# Redesigning an antibody against lactose-specific EIIA

The starting design is an antibody Fv lying across helices of its target, the PTS system lactose-specific EIIA component from Staphylococcaceae.

Target: MSNKEENMMIGFTIVAIAGDARREVMAALAAAKDNNFEQARQHIVEANDFITEAHKEQTQMLAKEAAGEASDISFIMVHGQDHLMTTMALRDAANYMIDLYEQLHDLKQQ

Starting design: VH: EVQLEESGGGLVTPGGSLRLSCAASGYTMSDNYMSWVRQTPEKRLEWVAFISDDGIRKSYPDTVKGRFTISRDDAKNTLYLQMSSLQSEDTAMYYCTRNERLFFDYWGRGTTLTVSS VL: QAVVTQESALTTSPGETVTLTCRSSTGAVLYHGLVNWVQEKPDHLFTGLIGAAFIRLAGVPVRFSGSLIGGKAALTITGAQTEDEAIYFCALVRSFKIVFGGGTKLTVL

Modelled complex:
Amino acid sequence: MSNKEENMMIGFTIVAIAGDARREVMAALAAAKDNNFEQARQHIVEANDFITEAHKEQTQMLAKEAAGEASDISFIMVHGQDHLMTTMALRDAANYMIDLYEQLHDLKQQ
Amino acid sequence: EVQLEESGGGLVTPGGSLRLSCAASGYTMSDNYMSWVRQTPEKRLEWVAFISDDGIRKSYPDTVKGRFTISRDDAKNTLYLQMSSLQSEDTAMYYCTRNERLFFDYWGRGTTLTVSS
Amino acid sequence: QAVVTQESALTTSPGETVTLTCRSSTGAVLYHGLVNWVQEKPDHLFTGLIGAAFIRLAGVPVRFSGSLIGGKAALTITGAQTEDEAIYFCALVRSFKIVFGGGTKLTVL
């Protein structure tokens, strides 16, 4: 397996794991919309676990670059970073959205 | 040359326990994810356990979750599958696999588990 | 929960091009499905062929190629040889869970 092929496999892996995290964030919002707030927050926990896994791949790539190992940056690696960064932003926003759904629910119970 | 050798299979009665081992050679096991995959008598492949290179991520299908535990000893280049509460449906040839991330590249020869009364 | 479906059997002849497909019950198979292709030859000899839908693994002949076409994963053997007679499995990966298809028996006559 060449270094380029290995780097492409890393990129595909990051995209997939970040996608898994994004699906959990969206499931959290769906649960909050249905007033299932504990379930929503559990989905965020799962999303954070997937984000952590994707970060490990990024950390490994940074360590190789810092050690002077040349690598060919592939489009899929850049795409993986896009997925990871946007998923993290969505996860952060989702925490506020879940709080808003819960406050809205509390108001309706008045 | 990458080689994976499973051992520890045998005949077990329902409800029993067994530990499978996989000796890895020809590479540094800590560089790779690893999996256990089984082939049923009906010739279907079923993934049964996955472990990441650092051992933190472990994953199982619902059919074995809570009964099977994957573990690794990177100092010995050895992968394990601890199986408990075995049922007849667990009868299969069990393969150790090396993963390049989430992709199966090398497979062992398999070890047979038969669960029968 | 996802069901991965493959042709149960295909027949080809030496020198022909044959394409095996892999479909998911949950929707189109895309690059983030991390498709694996695995070959089983007689005496339970398993060999990895393709990772990430496209990437040929080490030692795999160049006649094997992977692609995504029409919402399915595809394994193409260009110029099939008699030793390519085998069972071919695809696998999809999602959330660190792996689902294998039922396998395609390829006969080369």
């Amino acid at each position: 397996m060449s270094n380029k092929e290995e780097n492409m496999m890393i990129g595909f892996t990051i995209v997939a794991i970040a996608g898994d995290a994004r699906r959990e964030v969206m499931a959290a919002l769906a649960a909050a919309k249905d007033n299932n707030f504990e379930q929503a927050r559990q989905h965020i926990v799962e999303a954070n676990d997937f984000i952590t896994e994707a970060h490990k791949e990024q950390t490994q790539m940074l360590a190789k670059e810092a050690a002077g190992e040349a690598s060919d940056i592939s489009f899929i690696m850049v795409h993986g970073q896009d997925h990871l960064m946007t998923t993290m932003a969505l996860r952060d926003a989702a925490n506020y959205m879940i709080d808003l759904y819960e406050q809205l629910h509390d108001l309706k119970q008045q | 040359e990458v080689q994976l050798e499973e051992s520890g299979g045998g005949l077990v009665t329902p409800g029993g326990s067994l530990r499978l081992s996989c000796a890895a050679s020809g590479y540094t096991m800590s560089d790779n994810y690893m999996s256990w995959v089984r082939q049923t008598p009906e010739k279907r492949l079923e993934w049964v356990a996955f472990i990441s290179d650092d051992g933190i991520r472990k994953s199982y299908p619902d059919t074995v979750k809570g009964r099977f535990t994957i573990s690794r000893d990177d100092a010995k280049n050895t992968l394990y599958l601890q199986m408990s509460s075995l049922q007849s449906e667990d009868t299969a040839m069990y393969y150790c696999t090396r993963n390049e991330r989430l992709f199966f590249d090398y497979w062992g020869r398999g070890t047979t588990l038969t669960v029968s009364s | 929960q996802a069901v991965v479906t493959q042709e149960s059997a295909l027949t080809t002849s030496p020198g022909e091009t044959v394409t095996l497909t892999c479909r998911s019950s949950t929707g189109a198979v895309l690059y983030h499905g991390l498709v694996n292709w695995v070959q089983e030859k007689p005496d339970h000899l398993f060999t990895g062929l393709i990772g990430a839908a496209f990437i040929r693994l080490a030692g795999v002949p160049v006649r094997f190629s992977g692609s995504l076409i029409g919402g399915k994963a595809a394994l193409t053997i260009t110029g099939a040889q008699t030793e390519d007679e085998a069972i071919y499995f695809c696998a999809l990966v999602r959330s660190f869970k792996i689902v294998f298809g039922g396998g395609t028996k390829l006969t080369v006559l």

Numbering is sequential along each chain. Light-chain loops cover a hydrophobic patch around target Phe12 and reach target Phe50, while heavy-chain loops form salt bridges with target Glu53, Lys56 and Glu57. All structures and binding effects here are predictions, and none was measured.

## Tyr33 to Glu, Ile55 to Ser

Q: Heavy-chain Tyr33 grazes target Glu57, and light-chain Ile55 rests against target Glu5, Met8, Met9 and Phe12. What do polar replacements do?

A: The mutant ranks far lower, with no reliable pose. Serine probably leaves the hydrophobic patch uncovered, and glutamate may repel Glu57.

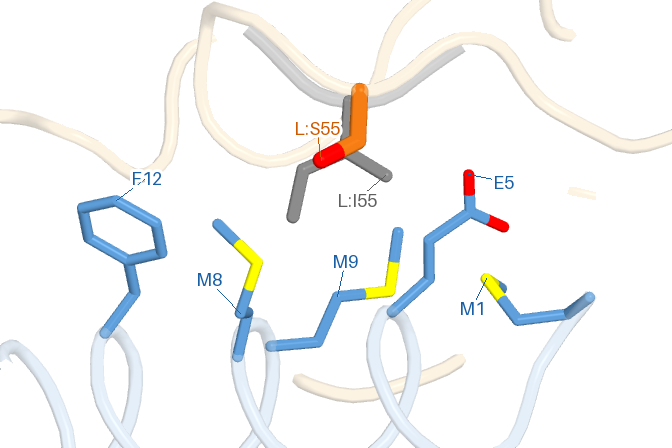
Light-chain Ile55 to Ser, overlaid on the earlier pose near target Met9 and Phe12, with the old side chain gray, the new orange and target residues blue. In every panel, a dashed line is a polar contact in that particular model; some don't hold up in repeat predictions, and the text doesn't count them.

## Asp53 to Leu, Phe96 to Lys

Q: What if heavy-chain Asp53, brushing target Gln60, loses its charge while light-chain Phe96, against target Ile17, Phe50 and Glu53, gains one?

A: Binding is predicted to be far worse. No clear placement emerges, but lysine is plausibly a poor substitute for a ring between hydrophobic neighbors.

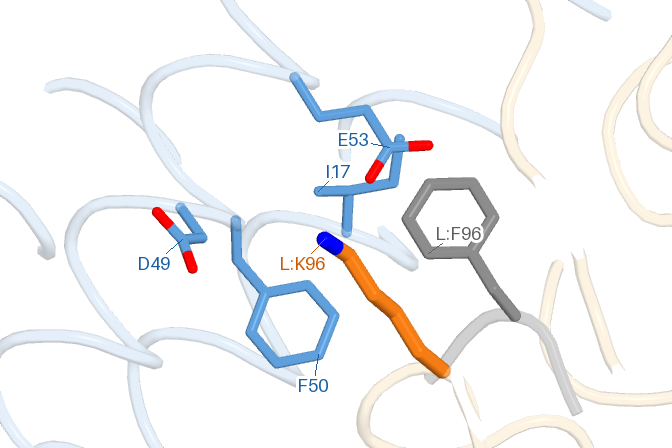
Light-chain Phe96 to Lys beside target Ile17, Phe50 and Glu53.

## Leu102 to Val, Leu34 to Met, Ser95 to Gln

Q: Heavy-chain Leu102 skims target Thr13, light-chain Leu34 covers target Phe12 and Ala16, and light-chain Ser95 hydrogen-bonds to target Asp20 and touches Phe50. How does reshaping them fare?

A: The calculation strongly disfavors it and finds no dependable pose. Glutamine may be too long for serine's site, though any of the swaps could be responsible.

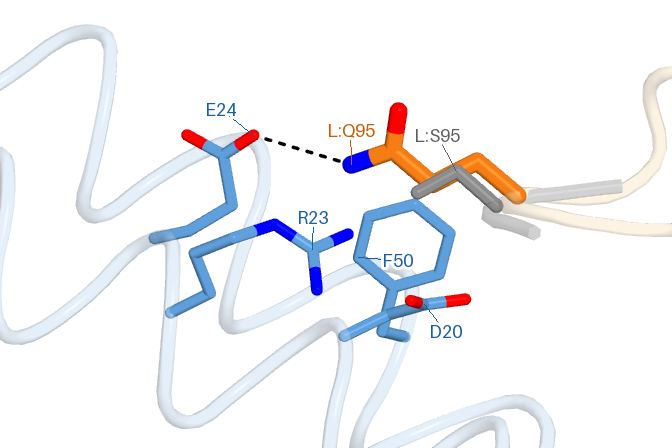
Light-chain Ser95 to Gln near target Asp20 and Phe50.

## Arg101 to Asn, Arg94 to Ala

Q: Heavy-chain Arg101 pairs with target Glu57, hydrogen-bonds to Gln60 and touches Ile10. Light-chain Arg94 lies against the like-charged target Arg23. What happens without these arginines?

A: The mutant ranks far worse and cannot be placed reliably. Lost arginine contacts probably outweigh any relief from repulsion.

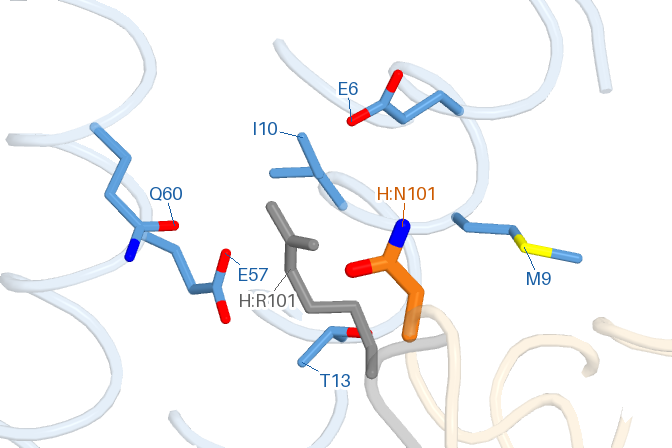
Heavy-chain Arg101 to Asn, overlaid on the earlier pose near target Ile10, Glu57 and Gln60.

## Leu102 to Thr, Phe54 to Asn

Q: How do polar groups suit the sites of heavy-chain Leu102, grazing target Thr13, and light-chain Phe54, against target Phe12?

A: They are expected to hurt greatly. The pose is uncertain, but Phe12 likely prefers a nonpolar partner to an amide.

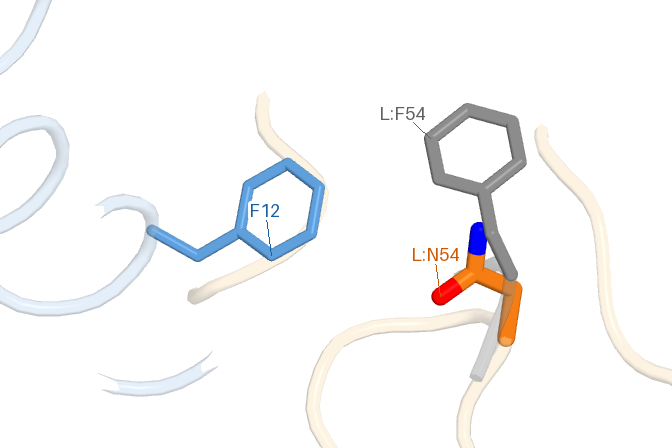
Light-chain Phe54 to Asn beside target Phe12.

## Arg101 to Asn, Tyr31 to Ile

Q: Heavy-chain Arg101 pairs with target Glu57, while light-chain Tyr31 touches target Phe12 and Val15 and hydrogen-bonds to His79. What does shortening both do?

A: This mutant ranks lower. Ile31 keeps only Phe12, and Asn101 merely brushes the target, so the missing salt bridge and hydrogen bonds are a likely cost.

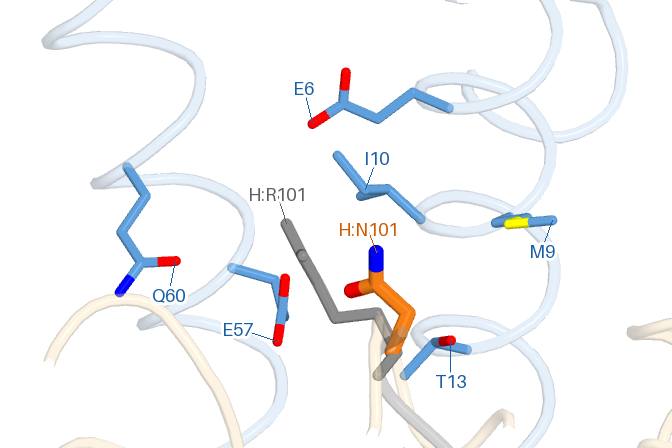
Heavy-chain Arg101 to Asn near target Met9, Ile10, Thr13 and Glu57.

## Glu100 to His, Phe103 to Tyr

Q: Heavy-chain Glu100 sits near the like-charged target Glu6, and heavy-chain Phe103 touches target Met9. What comes of swapping both?

A: The rank is about unchanged, so the starting design remains the working design. His100 touches target Met1 and hydrogen-bonds to Glu6, Tyr103 adds a hydrogen bond to target Thr13, and heavy-chain Arg101 pairs with Glu6. These polar contacts may only repay the cost of shedding water.

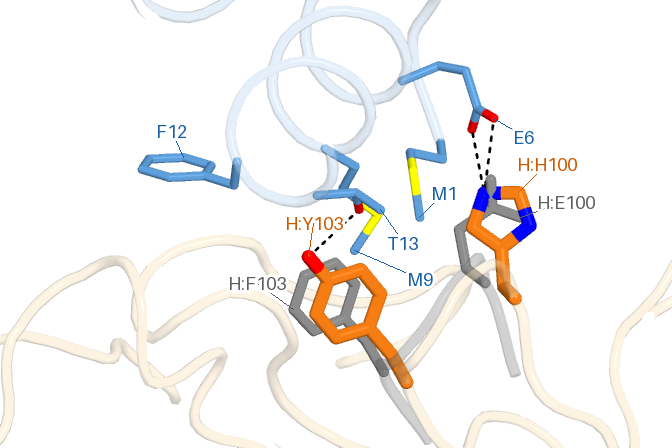
Heavy-chain Glu100 to His and Phe103 to Tyr near target Glu6, Met9 and Thr13.

## His32 to Glu, Phe54 to Ile

Q: What if light-chain His32, on target Ala16, becomes acidic and light-chain Phe54, on target Phe12, becomes aliphatic?

A: The mutant is predicted to bind better and becomes the working design. Both contacts persist and Glu32 adds a salt bridge to target Arg23, although light-chain Tyr31 loses target Val15 and His79. The charge pair may help, and position 54 apparently needs no ring.

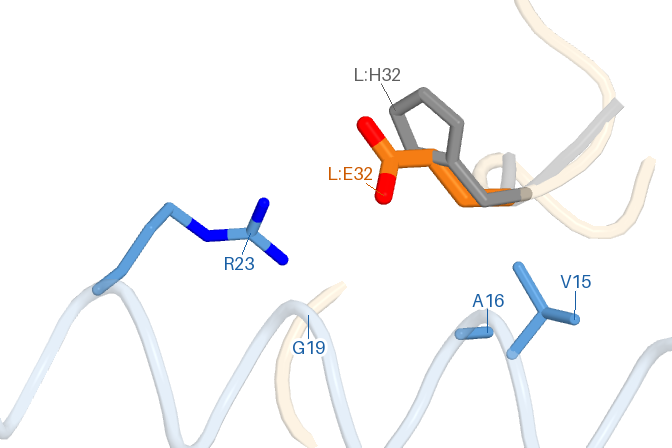
Light-chain His32 to Glu beside target Ala16 and Arg23.

## Arg94 to Gly, Ser95 to Pro

Q: Light-chain Arg94 leans on target Arg23, and light-chain Ser95 bonds to target Asp20 through backbone and side chain. How does this loop take glycine and proline?

A: It ranks far lower, without a trustworthy pose. Proline has neither a backbone NH nor a hydroxyl to offer Asp20, and glycine may loosen the loop.

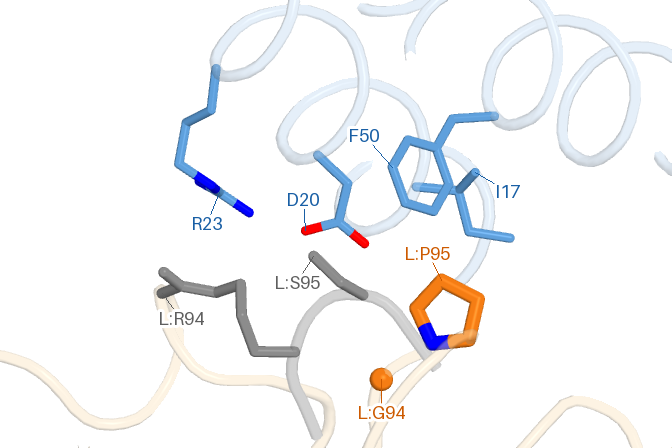
Light-chain Arg94 to Gly and Ser95 to Pro, overlaid on the earlier pose near target Asp20 and Arg23.

## Glu100 to His, Leu34 to Tyr, Gly51 to Val

Q: Heavy-chain Glu100 touches target Met1 near Glu6, light-chain Leu34 covers target Phe12 and Ala16, and light-chain framework Gly51 skims target Met9. What does added bulk do?

A: It is strongly disfavored. His100 and Val51 reach Met9, but Tyr34 loses Phe12, and other contacts vanish, including a salt bridge from heavy-chain Asp53 to target Lys56. Crowding by the light-chain swaps may shift the interface.

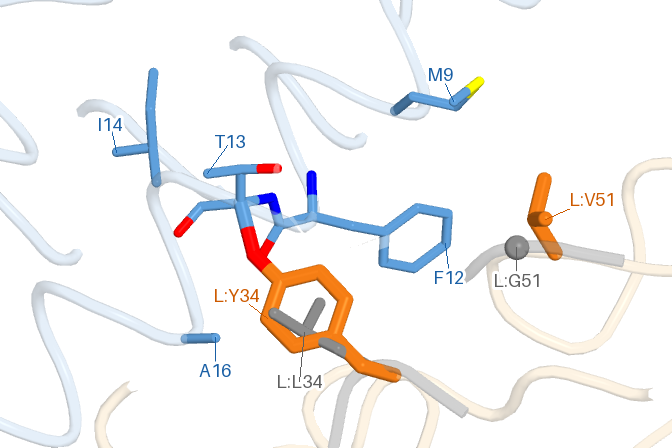
Light-chain Leu34 to Tyr and Gly51 to Val near target Met9, Phe12 and Ala16.

## Tyr33 to Lys, Glu100 to Ile, Ile98 to Trp

Q: Heavy-chain Tyr33 grazes target Glu53, Lys56 and Glu57, heavy-chain Glu100 sits by target Met1 and Glu6, and light-chain Ile98 has no stable target contact. How does this trio fare?

A: It ranks higher, and all three swaps carry forward. Lys33 forms a salt bridge with Glu57, Ile100 meets target Met1 and Met9, and Trp98 still lacks a steady contact. Better charge matching and packing probably outweigh losing the bridge from heavy-chain Asp53 to target Lys56.

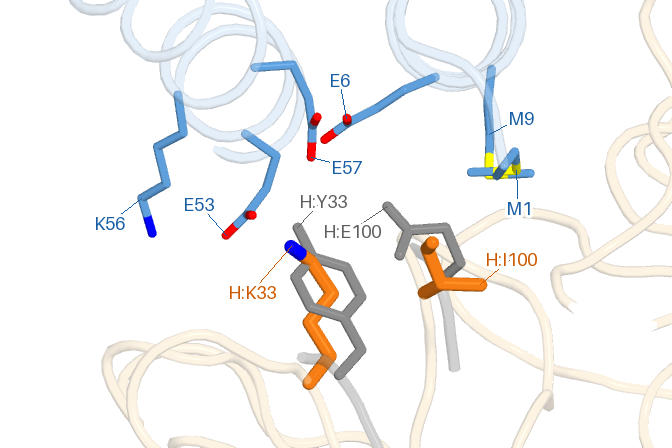
Heavy-chain Glu100 to Ile and Tyr33 to Lys near target Met1, Met9 and Glu57.

## Tyr31 to Ile, Leu34 to Pro

Q: Light-chain Tyr31 now has no lasting contact, while light-chain Leu34 still covers target Phe12 and Ala16. What do smaller residues do here?

A: They are expected to help and join the working design. Ile31 takes over Phe12 while Pro34 keeps Ala16, though light-chain Ser95 loses its side-chain bond to target Asp20. Ile31 may fare better than before because heavy-chain Arg101 is retained and tyrosine's contacts are already gone.

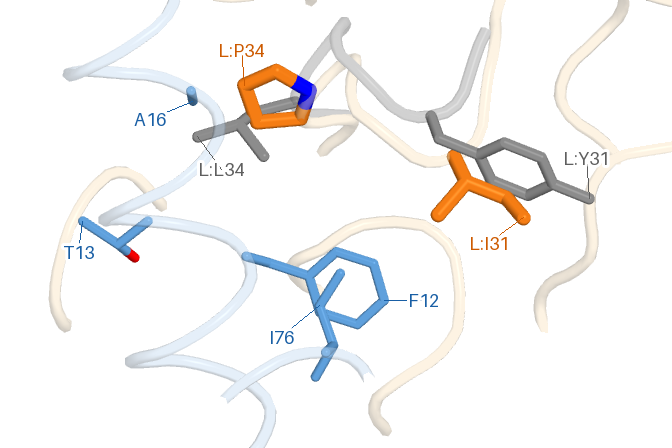
Light-chain Leu34 to Pro and Tyr31 to Ile beside target Phe12 and Ala16.

## Arg57 to Lys, Ile100 to Leu

Q: Heavy-chain Arg57 pairs with target Glu53, touches Phe50 and bonds to the Asp49 backbone. Heavy-chain Ile100 meets target Met1 and Met9. What do conservative swaps do?

A: The calculation favors the pair, and both are kept. Lys57 forms its salt bridge with Asp49 while still touching Glu53, and Leu100 retains both methionines. The new pairing or a subtler fit could explain the gain.

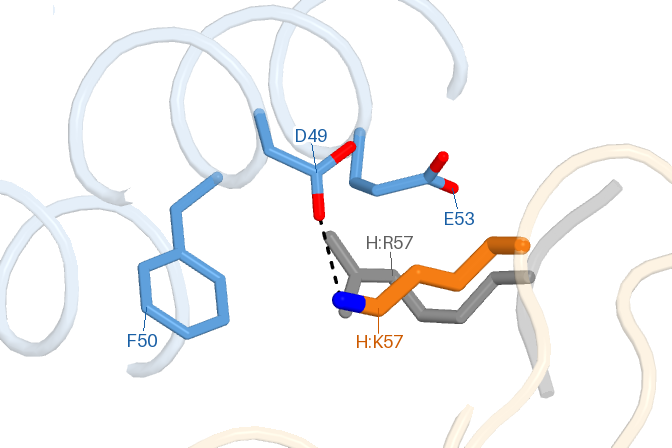
Heavy-chain Arg57 to Lys near target Asp49, Phe50 and Glu53.

## Gly51 to Asn, Ser95 to Leu

Q: What follows from enlarging light-chain Gly51, close to target Met9, and light-chain Ser95, against target Asp20 and Phe50?

A: Predicted binding is far worse. Asn51 reaches Met9, and Leu95 keeps the backbone bond while pressing on Asp20 and Phe50. The contacts alone do not explain the drop, though leucine may shield Asp20 from water.

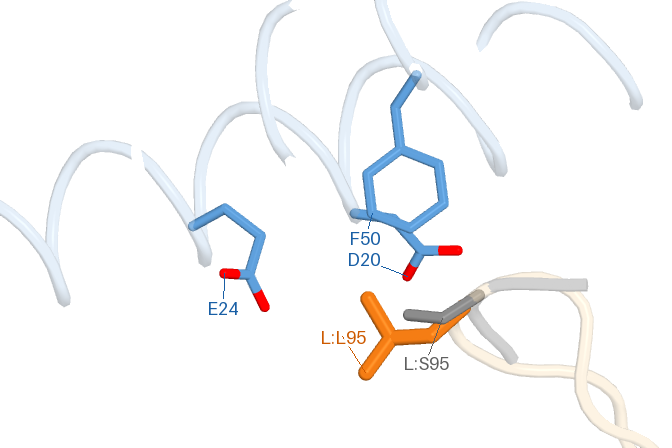
Light-chain Ser95 to Leu beside target Asp20 and Phe50.

## Lys57 to Arg, Arg101 to Gln, Val35 to Pro

Q: Heavy-chain Lys57 and Arg101 pair with target Asp49 and Glu57 respectively, while light-chain Val35 makes no steady contact. How does replacing them rank?

A: It ranks worse. Arg57 returns to target Glu53, and Pro35 adds no contact. Gln101 trades the Glu57 salt bridge for a hydrogen bond and loses target Ile10 and Gln60, probably part of the cost.

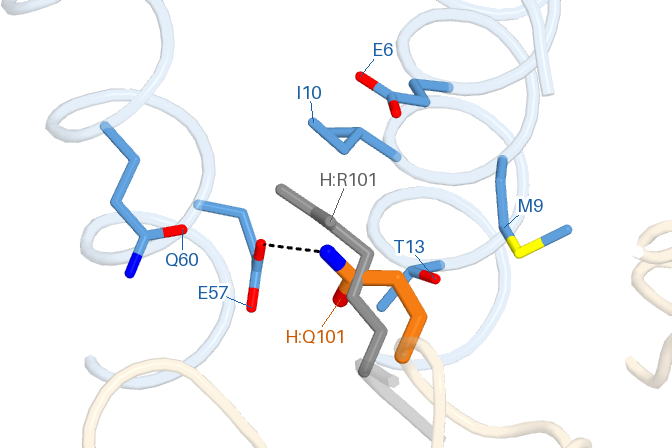
Heavy-chain Arg101 to Gln near target Ile10, Glu57 and Gln60.

## Arg101 to Tyr, Leu102 to Asp, Phe96 to Ile

Q: Heavy-chain Arg101 spans target Met9 to Glu57, heavy-chain Leu102 rests on target Thr13, and light-chain Phe96 meets target Ile17, Phe50 and Glu53. What if all three change?

A: The mutant ranks far lower and has no convincing pose. It plausibly sacrifices a salt bridge and hydrophobic packing together.

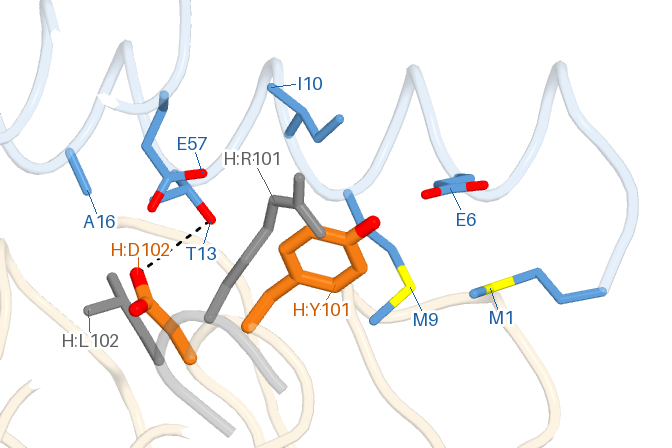
Heavy-chain Arg101 to Tyr and Leu102 to Asp near target Thr13 and Glu57.

## The resulting design

The best design, predicted to bind far better than the start, is: VH: EVQLEESGGGLVTPGGSLRLSCAASGYTMSDNKMSWVRQTPEKRLEWVAFISDDGIKKSYPDTVKGRFTISRDDAKNTLYLQMSSLQSEDTAMYYCTRNLRLFFDYWGRGTTLTVSS VL: QAVVTQESALTTSPGETVTLTCRSSTGAVLIEGPVNWVQEKPDHLFTGLIGAAIIRLAGVPVRFSGSLIGGKAALTITGAQTEDEAIYFCALVRSFKWVFGGGTKLTVL

It carries heavy-chain Lys33, Lys57 and Leu100, with light-chain Ile31, Glu32, Pro34, Ile54 and Trp98. In its model, Glu32 touches target Val15 and no longer pairs with Arg23.

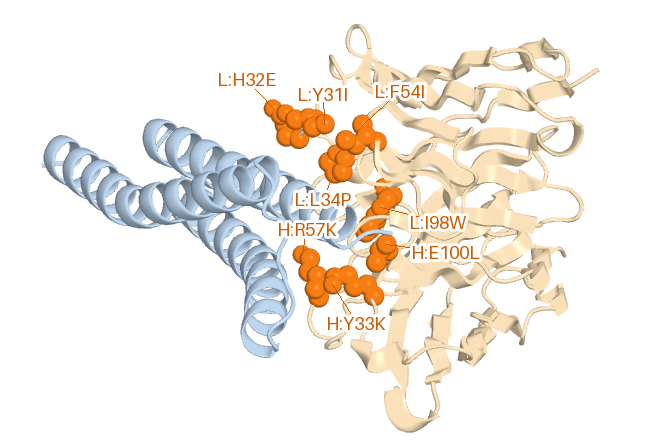
The final complex, with the target pale blue, the antibody pale orange and changed side chains as orange spheres.

## What this target wants

The predictions favor nonpolar cover over target Met1, Met9, Phe12, Thr13 and Ala16, supplied by heavy-chain Leu100, Leu102 and Phe103 and light-chain Ile31, Pro34, Ile54 and Ile55. They also favor an aromatic ring at light-chain 96 against target Ile17 and Phe50, and a small residue at light-chain 95 whose backbone can bond to target Asp20.

Along the charged helix, they favor complementary charges: heavy-chain Lys33 and Arg101 for target Glu57, heavy-chain Lys57 for target Asp49, and heavy-chain Asp54 for target Lys56.

Because swaps come in groups, individual preferences are inferences. The calculation disfavors mutants that replace heavy-chain Arg101, put polar residues at light-chain 54, 55 or 96, or enlarge light-chain Gly51 or Ser95.